# Fitting an antibody to an Actinoplanes anti-sigma factor antagonist

The site on this Actinoplanes anti-sigma factor antagonist posed a mixed chemical problem. Aliphatic side chains lay among numerous carboxylates, beside a glycine-rich tail that offered an arginine and exposed backbone. An antibody Fv had to cover the nonpolar surface without stranding its polar neighbours. All structures and binding effects described here, however plausible, were computed rather than measured.

Target: MNTYAVAQDDDLDALVVTPLADLDRDVAEEIRPALMSAAGAGRDVVVDLHAVHLIDSAGLGLLVRAHREAKRHGAQLSLAEPSRFVQTVLHTMRLDGVFSVVGSRSGPG

Starting Fv: VH: QVQLKQSGPGLVQPGGSLSITCTVSGFSLTKYPVHWVRQSPGKGLEWLGVIWKDGDTDYNTPFTSRLSINKDNSKSQVFFKMNSLQSNDTAIYYCARGTRFFPHSFPYWGQGTLVTVSA VL: DIQMTQSPVILSVSPGERVSFSCRASQSINNRLHWYQQRTNGSPRLLIKYATKLSSGIPSRFSGSGSGTDFTLSINSVESEDIADYYCQQSRGSPLTFGAGTKLELK

Predicted structure:
Amino acid sequence: MNTYAVAQDDDLDALVVTPLADLDRDVAEEIRPALMSAAGAGRDVVVDLHAVHLIDSAGLGLLVRAHREAKRHGAQLSLAEPSRFVQTVLHTMRLDGVFSVVGSRSGPG
Amino acid sequence: QVQLKQSGPGLVQPGGSLSITCTVSGFSLTKYPVHWVRQSPGKGLEWLGVIWKDGDTDYNTPFTSRLSINKDNSKSQVFFKMNSLQSNDTAIYYCARGTRFFPHSFPYWGQGTLVTVSA
Amino acid sequence: DIQMTQSPVILSVSPGERVSFSCRASQSINNRLHWYQQRTNGSPRLLIKYATKLSSGIPSRFSGSGSGTDFTLSINSVESEDIADYYCQQSRGSPLTFGAGTKLELK
């Protein structure tokens, strides 16, 4: 059952955690041990959201906790390739200033 | 282990066409973009365009009417074609792998293909 | 287009000296600045990504600094293998653009 993947990316010097399903309560709980372990590793973490079209409060809570864990270890958690809907949710919840958001094309700030 | 190998040098007459094949190994074209950059005495290093992992392309504005980039993911090949070459198109042409995210630095480059447009 | 200006055109130094390369952008590019080395007859080689981060396999004598519009590449003790051209490249906006380069030579 592959609801997520974890891999090192040497170009980014980061661990990449890739949810393969929408981040609801059940998926968030399944991913939580791996994501929190990656966040605690003292290395930058990228959460690749390309396969995530919907996210609920449990998924958001997981991302916030992982962000704090990475920061505690002097590292950064970034969100890659969020859908338009996920970006809207982050903005509405005033979390767009919390996460570094990156994409696959030109121009992330 | 990552390699980009380009087809050999070319001599092109003014008004002619250029085709370069970039064969990649050690990564998948379904996960990484491939960019094209040329280097000439007149303009130095110049970004020409990119083919993204999903097959879409972006071209630098001066080249949009005469540049075509295509790929075959199963053969690990990217195809660069440029038409209507003139003497100022004489350059070394490179393919380069971008990064998976932030695909704007070029950690791996092909060996380059010297293209000479003779009068 | 975002214009990248490198200075000086040529740096002449003795082995073991510290050397710095300047790159300026025509508008803010945040940290989206990358440095390349190109030896004679070679392809460009990524040295520094995102202004300050060493690319894999690059010796620690290389470092990068700056953000916004002004960026510096430094070699703290030049070695003979460092003879090359050095280019900066921005990735903040399309089209991607390069500086004209700085040639490093030994006296």

Numbering is sequential along each chain. H: and L: mark the heavy and light chains, and unprefixed residues belong to the target. Each trial was built on and compared with the reference, the best design up to that point.

## 1. H:Y32N + H:F102Y

H:Tyr32 grazed Asp9 and Asp11, while H:Phe102, in CDR-H3, lay against Leu12, Val102 and Pro108 and shared a backbone hydrogen bond with Gly103. The modelled interface deteriorated. The variant could not be placed reliably, leaving neither mutation individually to blame.

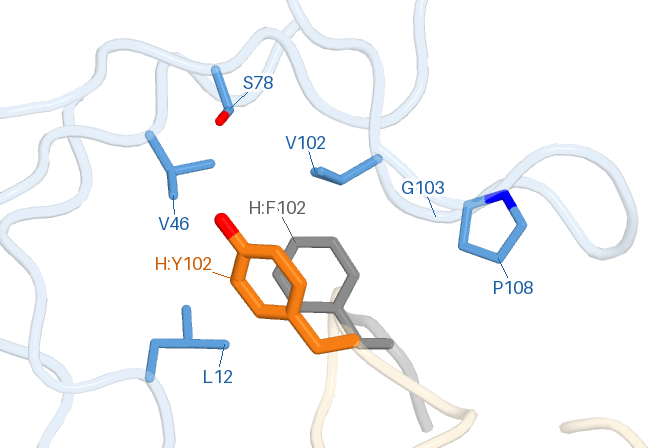
H:F102Y (old side chain gray, new orange) among target residues in blue, including Leu12, Val102 and Pro108. These views use one predicted model apiece and draw its polar contacts as dashes; some don't hold up in repeat predictions, and the text doesn't count them.

## 2. H:P103L

H:Pro103 rested on Ser104 and Arg105. With leucine, computed binding went up, and this design became the reference. The leucine made no lasting contact, but H:Thr99 reached Leu12, H:Phe102 reached Val46 and H:Pro107 reached Asp11. Removing proline's backbone constraint may have let CDR-H3 settle differently.

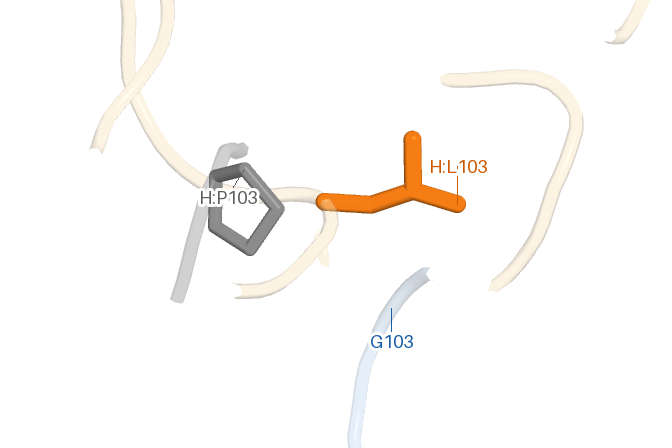
H:P103L near Gly103, with the old binder laid onto the new pose.

## 3. H:S105E + L:S94V

Neither serine engaged the target consistently. The pair was predicted to be probably harmful. The binder moved, bringing L:Val94 against Ser106 and H:Glu105 just within reach of Asp11, a potentially repulsive neighbour. H:Arg100 gained a salt bridge to Asp9, but the recently acquired Leu12 and Val46 contacts disappeared.

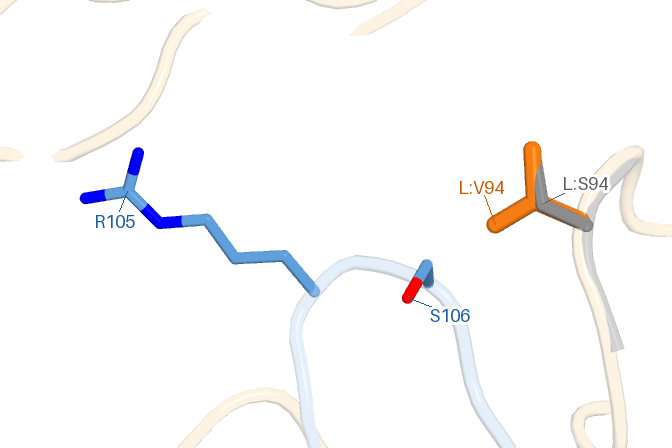
L:S94V near Arg105 and Ser106, with the old binder superimposed.

## 4. L:S94V

Here only the unengaged L:Ser94 of CDR-L3 was replaced. Computed binding went down. Valine found no partner, and all three contacts gained with H:P103L were lost, suggesting an indirect effect on CDR-H3.

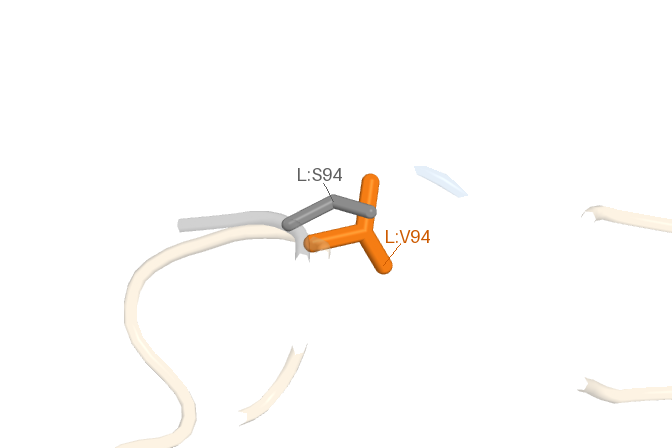
L:S94V with the old binder superimposed and no target residue close enough to draw.

## 5. H:F102N

In the reference, H:Phe102 covered Leu12, Val46, Ser78, Ala80 and Val102. Asparagine was predicted to be harmful. It lay against Gly103 and hydrogen-bonded to its backbone, apparently a poor exchange for covering the nonpolar patch.

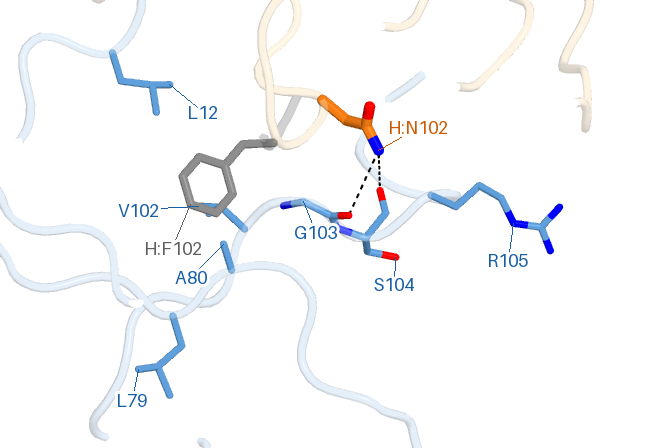
H:F102N with Leu12, Ala80, Val102 and Gly103.

## 6. L:K49W + L:Y50V

The framework residue L:Lys49 hydrogen-bonded to the backbone of Asp10 and Asp11, while L:Tyr50 brushed Leu12. The modelled interface deteriorated severely. No dependable binding geometry emerged. Losing a cation beside this acidic loop was a plausible cause, although the mutations were never separated.

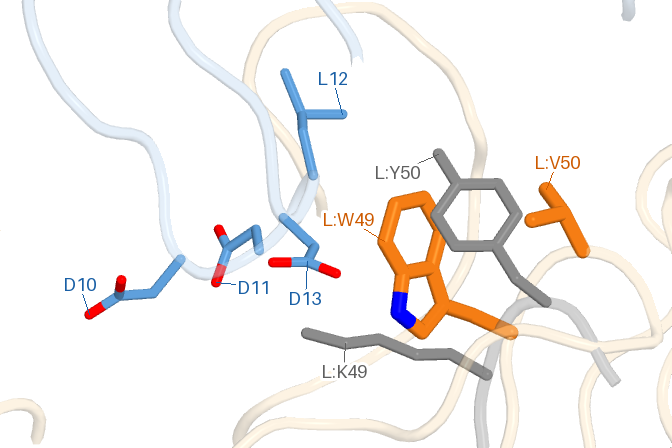
L:K49W + L:Y50V beside Asp10, Asp11, Leu12 and Asp13.

## 7. H:W52V

H:Trp52, in CDR-H2, leaned on Ser104. Computed binding fell with valine, which only skimmed Arg105 and was presumably too short to replace the indole. H:Phe101 also lost Val16, and H:Phe102 left Val46 while gaining Arg105.

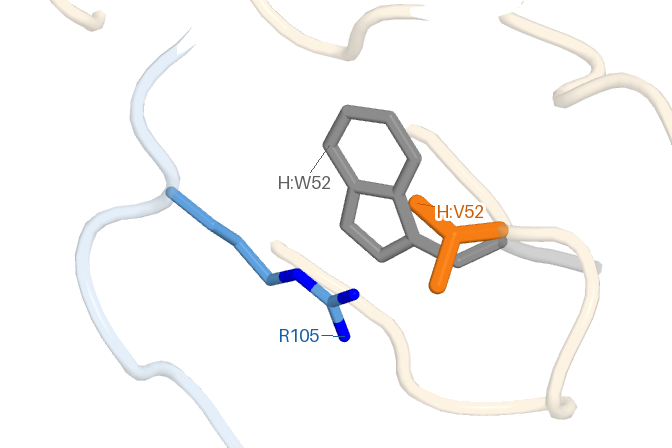
H:W52V near Arg105, with the old binder superimposed.

## 8. H:H104W + L:R32N

H:His104 contacted Leu12, and L:Arg32, in CDR-L1, hydrogen-bonded to Gln76. Together the mutations were predicted to be harmless, but brought no clear gain, so the reference stood. In a rearranged complex, the tryptophan lay on Gly107 and Pro108 and bonded to the backbone of Ser104 and Gly107, while the asparagine was unengaged. These gains may have offset the loss of the three contacts from trial 2.

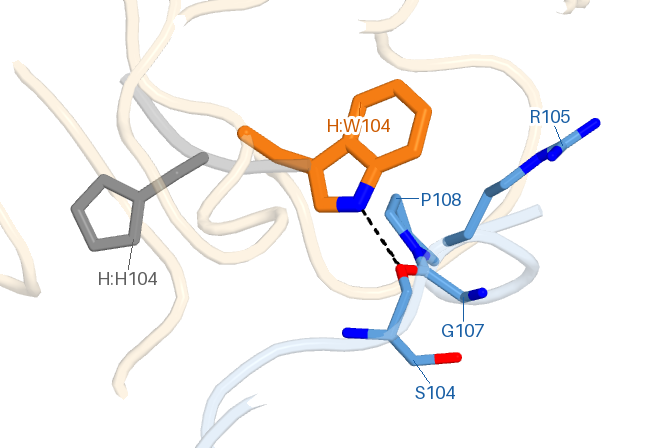
H:H104W with Ser104, Arg105, Gly107 and Pro108, the old binder superimposed.

## 9. H:L103R

H:Leu103 had no persistent target partner. Arginine in its place sent computed binding sharply down. With no trustworthy model of the complex, contacts could not explain the result.

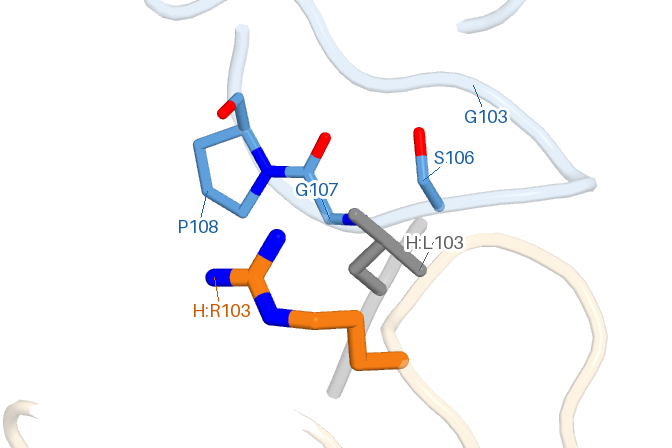
H:L103R beside Gly103, Ser106, Gly107 and Pro108.

## 10. H:F102E

This mutation put a carboxylate where H:Phe102 covered the patch around Leu12, Val46 and Val102. Computed binding hardly changed, and the reference was retained. Glutamate kept only Val102, while H:Phe101 lost Val16 but gained a backbone hydrogen bond to Gly103, and L:Lys53 reached Asp13. Such compensation might explain why glutamate fared better than asparagine.

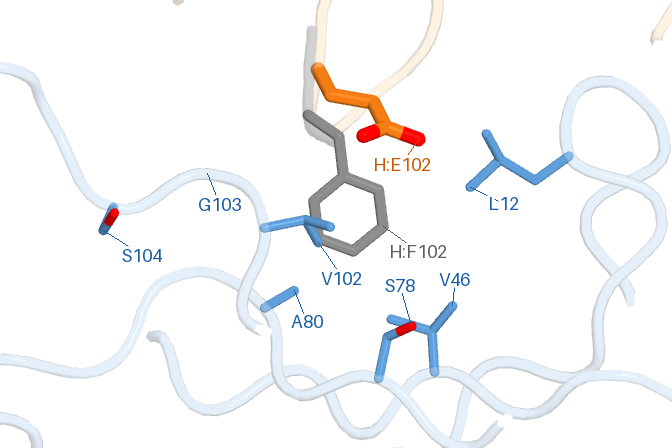
H:F102E with Leu12, Val46, Ala80 and Val102.

## 11. L:R32N + L:S94V

L:Arg32 bonded to Gln76, whereas L:Ser94 was free of the target. The modelled interface improved greatly, and both mutations joined H:P103L in the new reference. L:Asn32 lay against Gly107 and bonded to the Pro108 backbone, while L:Val94 merely grazed Arg105. L:Asn30 gained a bond to the Gly109 backbone, and L:Tyr50 took over Gln76 and contacted Pro108.

Comparison with trial 4 showed that asparagine was decisive when valine was present, perhaps because its shorter side chain made room for the tail. L:R32N was never tested alone, so the need for valine remained unresolved.

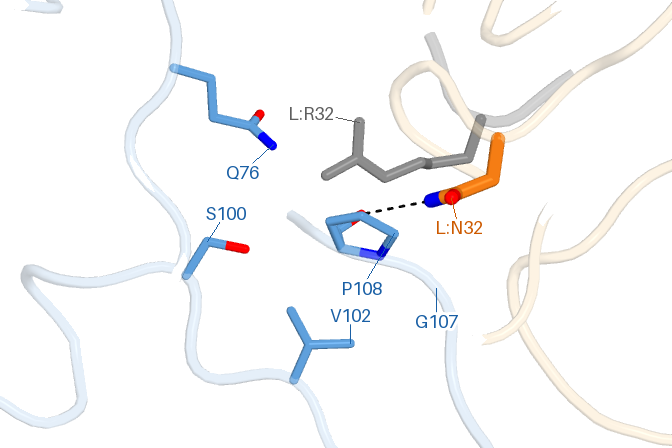
L:R32N with Gln76, Gly107 and Pro108.

## 12. H:F102V

H:Phe102 now touched Leu12, Val46, Val102 and Pro108. Valine was predicted to be very harmful. It reached only Val102 and Gly103, and H:Thr99 lost Leu12. The small, branched side chain probably could not span the patch.

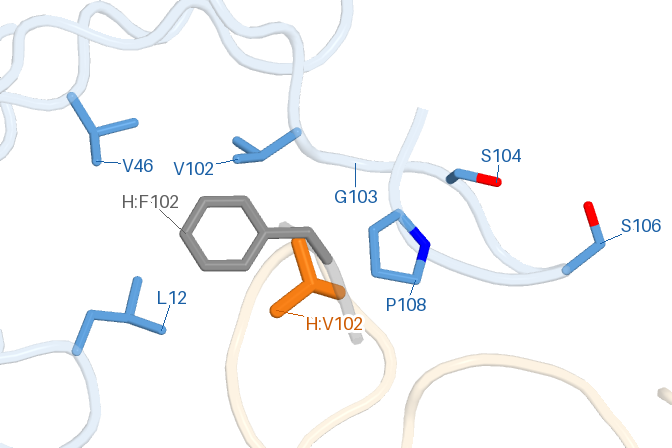
H:F102V with Leu12, Val46, Val102 and Pro108.

## 13. H:R100Y

H:Arg100 formed a salt bridge with Asp48. With tyrosine, computed binding dropped steeply. The ring made only glancing contact with Asp9 and Asp11, and the binder was displaced, suggesting that the charge pair had helped position CDR-H3.

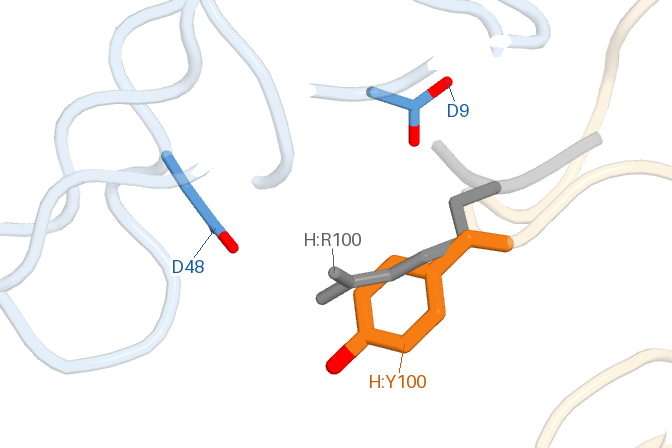
H:R100Y near Asp9 and Asp48.

## 14. L:S91V

L:Ser91 shared a backbone hydrogen bond with Gly107. The modelled interface deteriorated greatly. Valine scarcely met Gly107 and Pro108, and the repositioned binder lost the Leu12 contacts of H:Thr99 and H:Phe102. Added bulk may have prevented the two backbones from pairing.

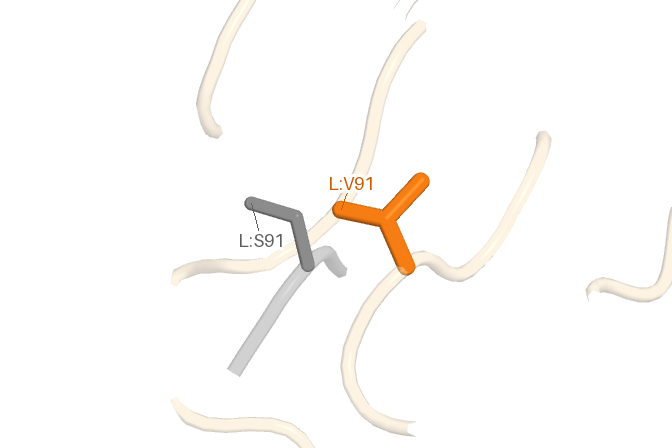
L:S91V, with no target residue close enough to draw.

## 15. L:R92S

L:Arg92 also paired with Gly107 through its backbone. Serine lowered computed binding. It retained only a faint contact with Gly107, and L:Lys53 lost its bond to the Leu12 backbone. Why changing the side chain disturbed a backbone bond was unclear.

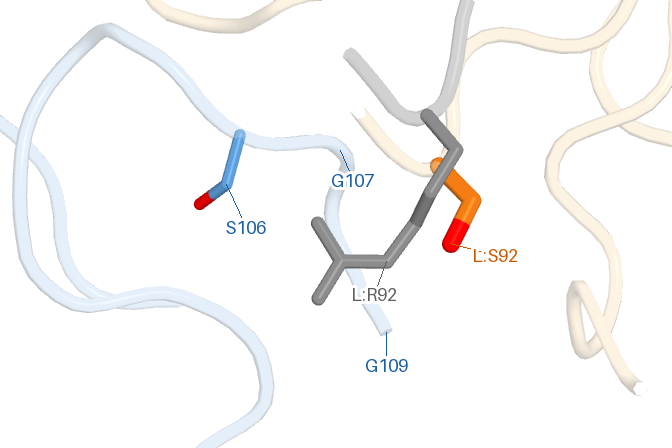
L:R92S near Ser106, Gly107 and Gly109.

## 16. L:S91R

Arginine replaced L:Ser91, another backbone partner of Gly107, and was predicted to be highly harmful. It rested on Pro108, but the hydrogen bond vanished and the binder moved, shedding the same Leu12 contacts as with valine. Similar failures of such different residues pointed to limited space.

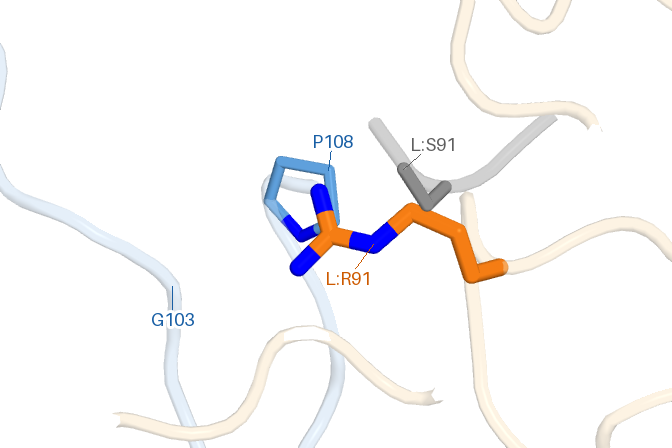
L:S91R near Gly103 and Pro108.

## 17. H:F102I

Isoleucine replaced H:Phe102 against Leu12, Val46, Val102 and Pro108. Computed binding went down substantially. The new side chain kept all these partners except Val46, while L:Tyr50 lost its bond to Gln76. Hydrophobicity alone seemed insufficient, and the branched shape may have fitted poorly.

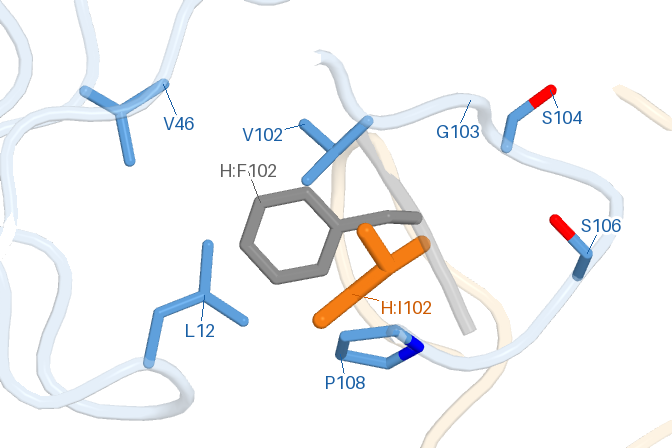
H:F102I with Leu12, Val46, Val102 and Pro108.

## What the target wants from a binder

The best design came from trial 11 and carried H:P103L + L:R32N + L:S94V. Its computed binding far exceeded that of the start, and its interface was modelled with confidence.

Final Fv: VH: QVQLKQSGPGLVQPGGSLSITCTVSGFSLTKYPVHWVRQSPGKGLEWLGVIWKDGDTDYNTPFTSRLSINKDNSKSQVFFKMNSLQSNDTAIYYCARGTRFFLHSFPYWGQGTLVTVSA VL: DIQMTQSPVILSVSPGERVSFSCRASQSINNNLHWYQQRTNGSPRLLIKYATKLSSGIPSRFSGSGSGTDFTLSINSVESEDIADYYCQQSRGVPLTFGAGTKLELK

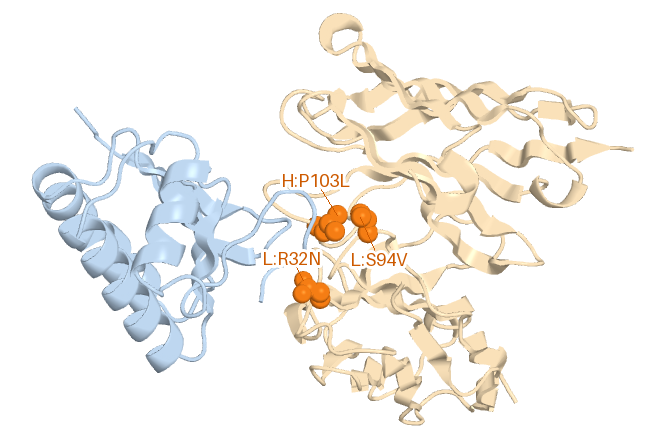
The final complex, with the target pale blue, the binder pale orange and the changed side chains as orange spheres.

The predictions favored a nonpolar core of H:Phe101 and H:Phe102 over Leu12, Val16, Val46, Ala80 and Val102, although the former was never varied. At H:102, glutamate was tolerated in an earlier reference, but asparagine, valine and isoleucine were not. Leucine was preferred at H:103, where it finally contacted Arg105 and Ser106, and tryptophan at H:52, against Ser104 and Arg105.

Complementary charges surrounded this core. H:Arg100 paired with Asp48, H:Arg97 with Asp11, H:Lys53 with Glu81 and L:Lys53 with Asp44, while H:Asp56 and H:Asp58 held Arg105. Of these, only H:Arg100 was tested. L:Lys49 bonded to the backbone of the acidic loop.

Along the tail, the predictions favored compact polar residues and backbone hydrogen bonds: L:Asn32, accompanied by L:Val94, and L:Ser91, with arginine retained at L:92. They argued against bulk at L:91, arginine at H:103, loss of the H:Arg100 charge, and replacing L:Lys49 and L:Tyr50 together with nonpolar residues.